# Minibinder substitutions against a Janibacter RNA methyltransferase

The target was an RNA methyltransferase from Janibacter, possibly a single domain of it.

Target sequence: MAIDEQLADRVRDALFARGIEWEERRMFGALIFLVGGSILMGVRGGGGLLVRVDPQEGERLLADAGRYYARVADMGGRGMGPSWLDVSPDAVEDETGLAHWIEACLRRAP

Its site comprised strands bearing Met27, Ile32, Ile39, Leu50, Arg52 and Trp84, with Phe28 in one loop and Ala73 through Met80 in another. The 80-residue binder faced it mainly through helices 2 and 4.

Starting binder: MEEVLRELRELLKREEYFDVPMKLVEVVSKISPKEAVELARKVRDMVKEQVKESPSKALIELFEMMEKEYEELKEELKNQ

All structures and binding effects here came from computation, not experiment.

## p.Asp19Tyr

The binder received p.Asp19Tyr, and the predicted outcome for binding was an improvement. On helix 2, aspartate had hydrogen-bonded to target Trp84; tyrosine only grazed Trp84 and Met80. Removing a charge beside these nonpolar side chains may have outweighed the lost bond. This mutant became the current lead.

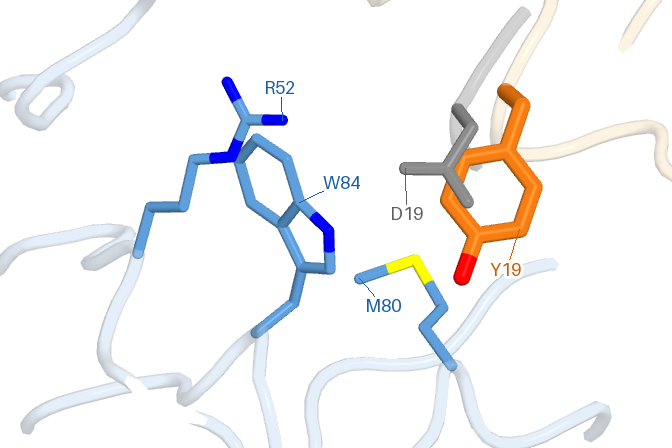
Binder p.Asp19Tyr with target Arg52, Met80 and Trp84, showing the old side chain in gray, the new in orange and target residues in blue. Each close-up shows one of several predicted models, with close polar atoms joined by dashes; the text follows the consensus of the predictions, so the two can differ.

## p.Arg14Gln, p.Ser29Ala, p.Lys68Arg

Introduced together, p.Arg14Gln, p.Ser29Ala and p.Lys68Arg conserved the predicted affinity. Binder positions 14 and 68 made no lasting contact, and alanine, like serine, merely brushed target Glu23 and Leu34. The current lead stayed.

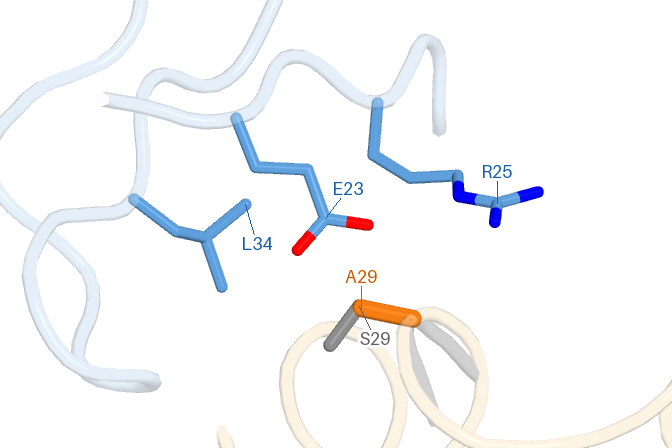
Binder p.Ser29Ala with target Glu23, Arg25 and Leu34.

## p.Ala58Ser, p.Met65Ile, p.Glu69Asp

For p.Ala58Ser, p.Met65Ile and p.Glu69Asp, all on helix 4, the computed effect on binding was unfavorable. Ser58 gained a hydrogen bond to the backbone of target Met75, and Ile65 kept methionine's partners. The shorter Asp69 still bonded to target Phe28's backbone but stopped packing against that residue. Other contacts around Phe28 also shifted, a possible cause. The mutant was dropped.

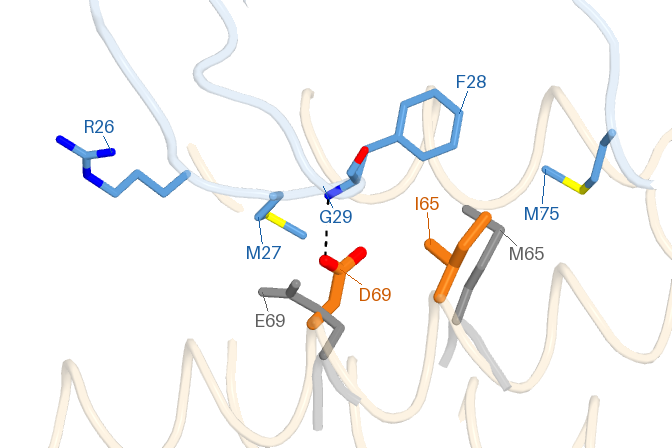
Binder p.Glu69Asp and p.Met65Ile with target Met27, Phe28 and Met75.

## p.Phe18Ile, p.Leu24Tyr, p.Glu61Val

The binder received p.Phe18Ile, p.Leu24Tyr and p.Glu61Val, and predicted binding declined. Binder Phe18 had lain against target Leu50, Met75, Met80 and Trp84; the smaller isoleucine reached only the methionines. Val61 could not keep glutamate's hydrogen bond to target Gly76's backbone. These losses probably outweighed Tyr24's added contact with target Met27. The current lead stood.

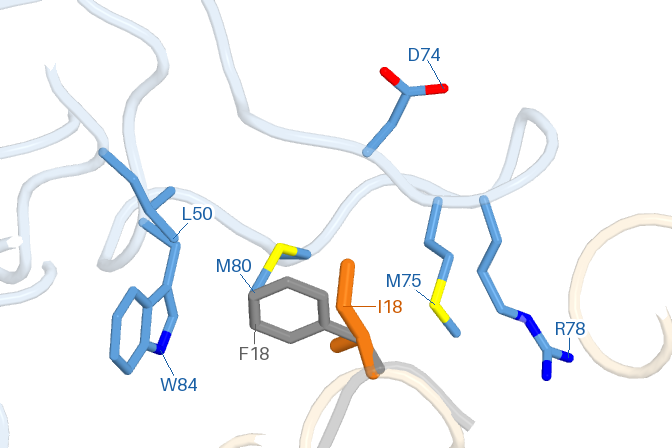
Binder p.Phe18Ile with target Leu50, Met75, Met80 and Trp84.

## p.Lys30Arg

Introduced alone, p.Lys30Arg left predicted affinity about the same. The helix 2 lysine had only skimmed target Gly37, and arginine kept the charge without finding a partner. It was not retained.

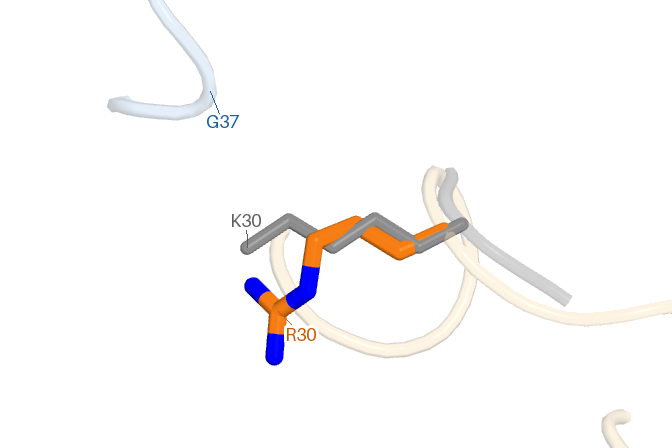
Binder p.Lys30Arg with target Gly37.

## p.Tyr19Leu, p.Ser29Ala, p.Glu72Lys

The computed effect of p.Tyr19Leu, p.Ser29Ala and p.Glu72Lys on binding was favorable. Leu19 kept a light, nonpolar touch on target Trp84. Ala29 now rested against target Arg25 and made a backbone hydrogen bond to it, while Lys72 bonded to target Arg26's backbone, which glutamate had not engaged. No substitution could be credited alone, and all three entered the current lead.

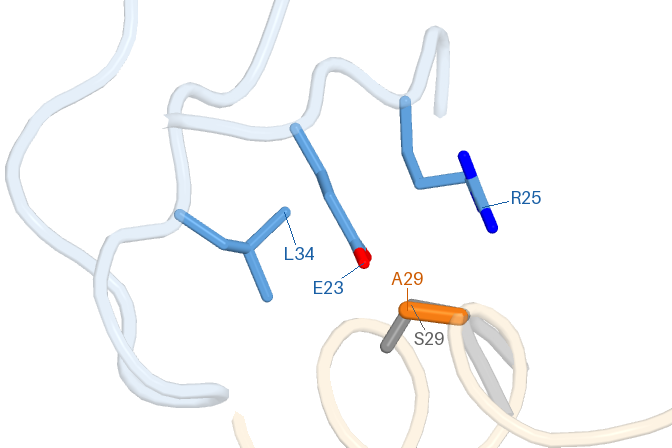
Binder p.Ser29Ala with target Glu23, Arg25 and Leu34.

## p.Phe18Tyr, p.Lys57Gln, p.Ala58Leu

With p.Phe18Tyr, p.Lys57Gln and p.Ala58Leu in the binder, the predicted outcome was a decline. Tyr18 lost target Trp84, perhaps because a hydroxyl suited this greasy patch poorly. Gln57 lost target Gly76, and although the larger Leu58 reached target Met75 and Arg78, binder Glu61 left Met75. None was kept.

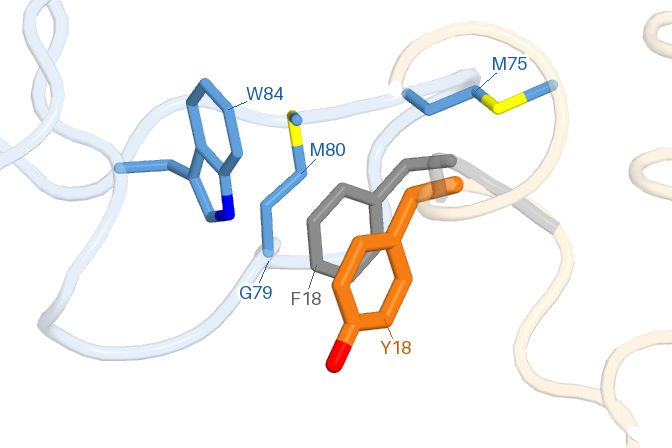
Binder p.Phe18Tyr with target Met75, Met80 and Trp84.

## p.Glu15Ser, p.Met22Gln, p.Val25Ala

Introducing p.Glu15Ser, p.Met22Gln and p.Val25Ala severely compromised predicted affinity. Ser15, in the loop before helix 2, gave up the salt bridge to target Arg78. Gln22 put a polar amide against target Ile39 and Trp84 and lost Leu50. Val25 had nestled among target Met27, Phe28, Ile32, Leu34 and Ile39, which alanine scarcely reached. Each loss plausibly contributed, and the mutant was discarded.

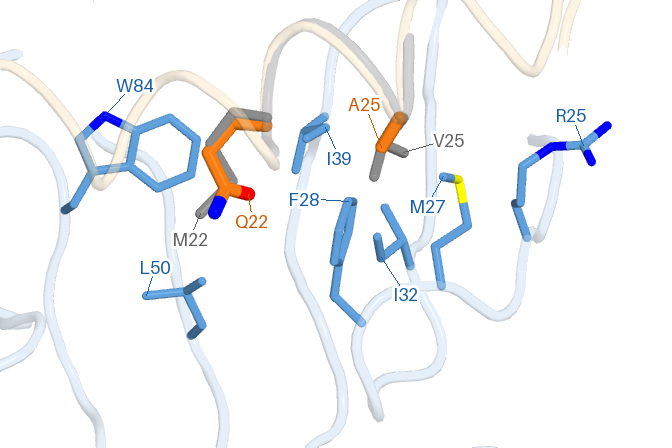
Binder p.Val25Ala and p.Met22Gln with target Met27, Phe28, Ile32, Ile39, Leu50 and Trp84.

## p.Leu12Ile, p.Pro21Ala, p.Lys30Arg

For p.Leu12Ile, p.Pro21Ala and p.Lys30Arg, the computed effect on binding was essentially null. Binder positions 12 and 30 stayed clear of the target, and Ala21 took over proline's contact with target Phe28. Binder Ala29 lost its hold on target Arg25, which Val25 and Val28 now touched. The current lead was unchanged.

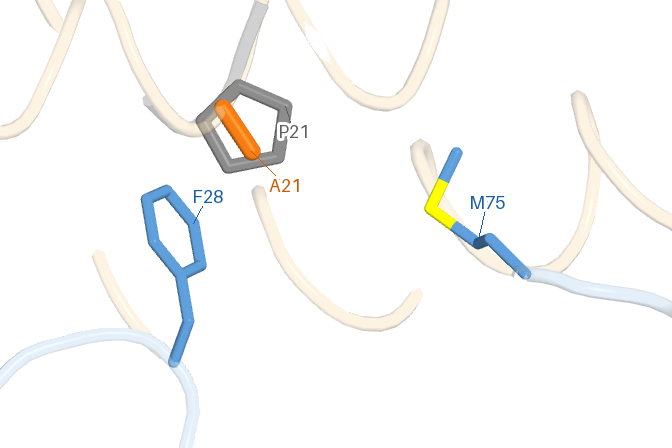
Binder p.Pro21Ala with target Phe28 and Met75.

## p.Glu16Lys, p.Pro21Ala, p.Leu24Phe

The binder received p.Glu16Lys, p.Pro21Ala and p.Leu24Phe, and predicted binding improved. Unlike glutamate, loop residue Lys16 lay along target Arg78 and Met80 and hydrogen-bonded to Gly79's backbone. Beyond target Phe28, Ala21 added Met75 and the broader Phe24 added Met27. Since Ala21 had appeared in a neutral mutant, Lys16 and Phe24 seemed likelier contributors, though neither was isolated. This became the current lead.

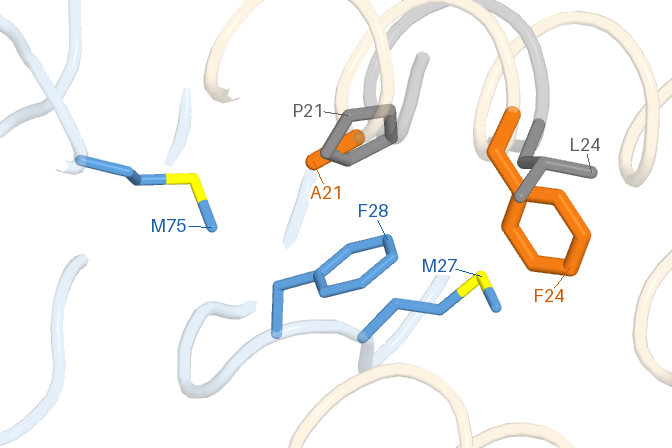
Binder p.Pro21Ala and p.Leu24Phe with target Met27, Phe28 and Met75.

## p.Lys72Thr

Introduced alone, p.Lys72Thr conserved predicted affinity. The short threonine lost the hydrogen bond to target Arg26's backbone, suggesting that this bond was worth little. The current lead kept lysine.

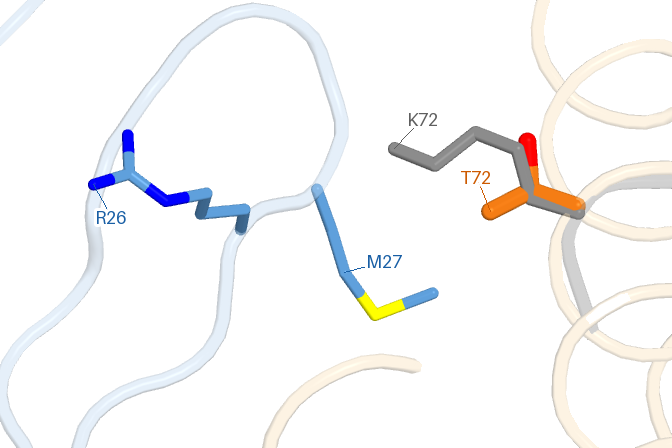
Binder p.Lys72Thr with target Arg26 and Met27.

## p.Phe18Asn, p.Leu19Glu, p.Ala21Thr

The computed effect of p.Phe18Asn, p.Leu19Glu and p.Ala21Thr was strongly unfavorable. Asn18 retained target Met75 and Met80 but lost Leu50, Ala73, Asp74 and Trp84. Glu19 also left Trp84, and Thr21 left Met75. Polar groups probably served this hydrophobic surface badly. The mutant was rejected.

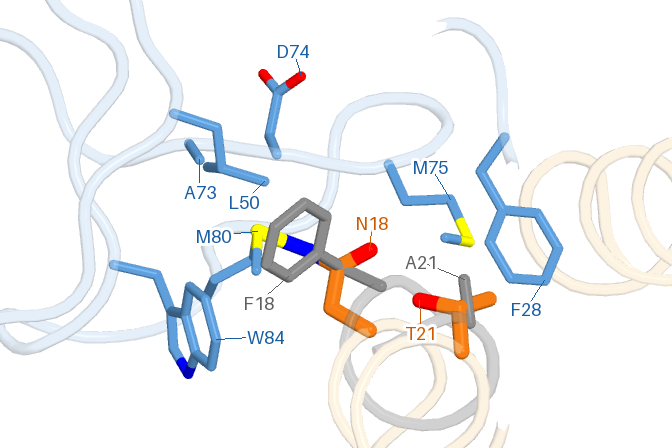
Binder p.Phe18Asn and p.Ala21Thr with target Phe28, Leu50, Met75, Met80 and Trp84.

## p.Lys16Pro, p.Tyr17Ile, p.Glu26Ile

The binder received p.Lys16Pro, p.Tyr17Ile and p.Glu26Ile, and predicted binding declined steeply. Pro16 touched only target Met80, and Ile17 lost target Gly77. Glu26 had formed a salt bridge with target Arg52 and a hydrogen bond to Ile39's backbone; isoleucine's hydrocarbon side chain could supply neither. The current lead remained.

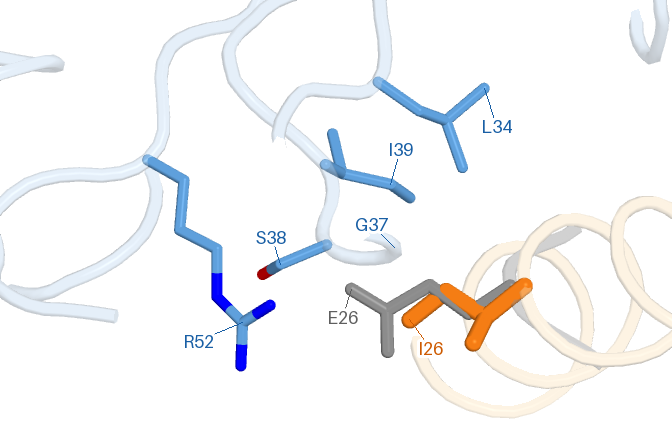
Binder p.Glu26Ile with target Ser38, Ile39 and Arg52.

## p.Leu19Ala, p.Ala58Phe, p.Leu62Ala

Introducing p.Leu19Ala, p.Ala58Phe and p.Leu62Ala greatly compromised predicted affinity. Ala19 exchanged target Trp84 for Met80, Phe58 touched target Gly76 as alanine had, and Ala62 lost a faint contact with target Met75. These small shifts did not explain so large a drop; packing within the binder may have suffered. None was carried forward.

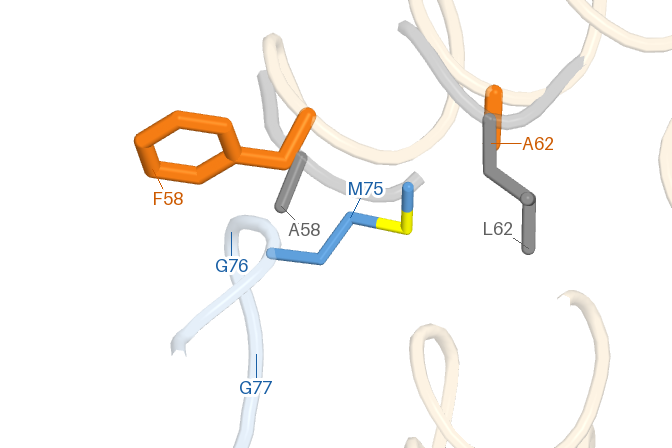
Binder p.Ala58Phe and p.Leu62Ala with target Met75, Gly76 and Gly77.

## p.Arg14Tyr, p.Ala58Val, p.Glu69Pro

For p.Arg14Tyr, p.Ala58Val and p.Glu69Pro, the computed effect was strongly unfavorable. Tyr14 lost a glancing contact with target Arg78, while Val58 added target Met75 and Arg78. Pro69 kept glutamate's packing but lost the hydrogen bond to target Phe28's backbone, and may have distorted helix 4. The current lead held.

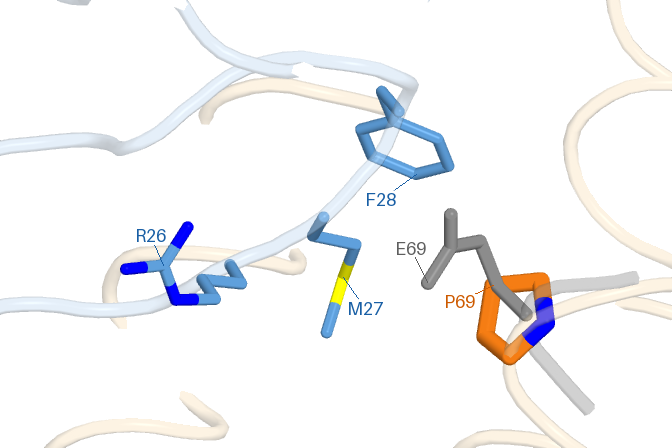
Binder p.Glu69Pro with target Arg26, Met27 and Phe28.

## p.Ala21Asn, p.Met22Phe, p.Glu26Gln

With p.Ala21Asn, p.Met22Phe and p.Glu26Gln in the binder, predicted binding declined sharply. Asn21 lost target Met75, and neutral Gln26 reduced the salt bridge with target Arg52 to a hydrogen bond. Phe22 added target Leu50 and Met80, but either failed to compensate or crowded the interface. The mutant was set aside.

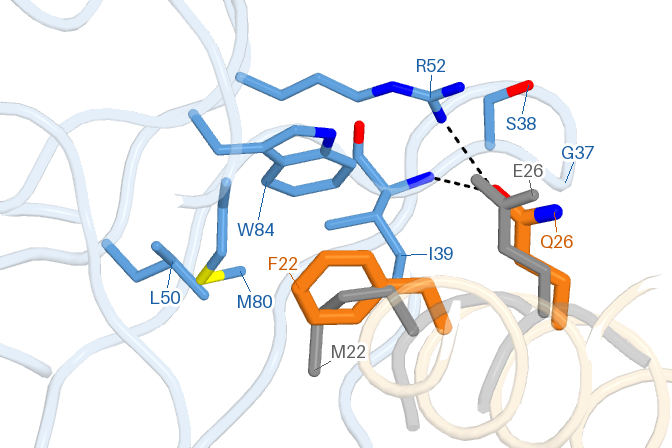
Binder p.Glu26Gln and p.Met22Phe with target Ile39, Leu50, Arg52, Met80 and Trp84.

## The final design

The best design carried p.Glu16Lys, p.Asp19Leu, p.Pro21Ala, p.Leu24Phe, p.Ser29Ala and p.Glu72Lys. It was predicted to bind far better than the start, with a confidently modelled interface.

Final binder: MEEVLRELRELLKREKYFLVAMKFVEVVAKISPKEAVELARKVRDMVKEQVKESPSKALIELFEMMEKEYEKLKEELKNQ

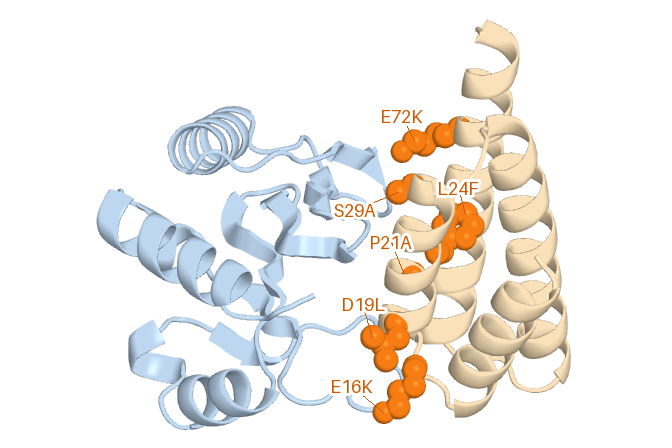
The final complex, with the target pale blue, the binder pale orange and side chains differing from the start as orange spheres.

## What this target wants

The predictions favored a hydrophobic face on binder helix 2: Phe18 against target Leu50, Met75, Met80 and Trp84; Met22 against target Ile39 and Trp84; and Val25 against target Met27, Phe28, Ile32 and Ile39. Around it they favored uncharged Leu19, small Ala21 and aromatic Phe24, with Met65 and Met66 of helix 4 covering target Phe28.

At the rim, they favored binder Glu15 and Glu26 pairing with target Arg78 and Arg52, and Lys16 and Glu69 reaching the target backbone at Gly79 and Phe28. Binder positions 30 and 72 tolerated the substitutions tried.

Mutants that shrank the hydrophobic core or made it polar, removed a salt bridge, replaced Ala58 or put proline in helix 4 all had weaker predicted binding. Those substitutions came in groups, so their individual costs remained inferences.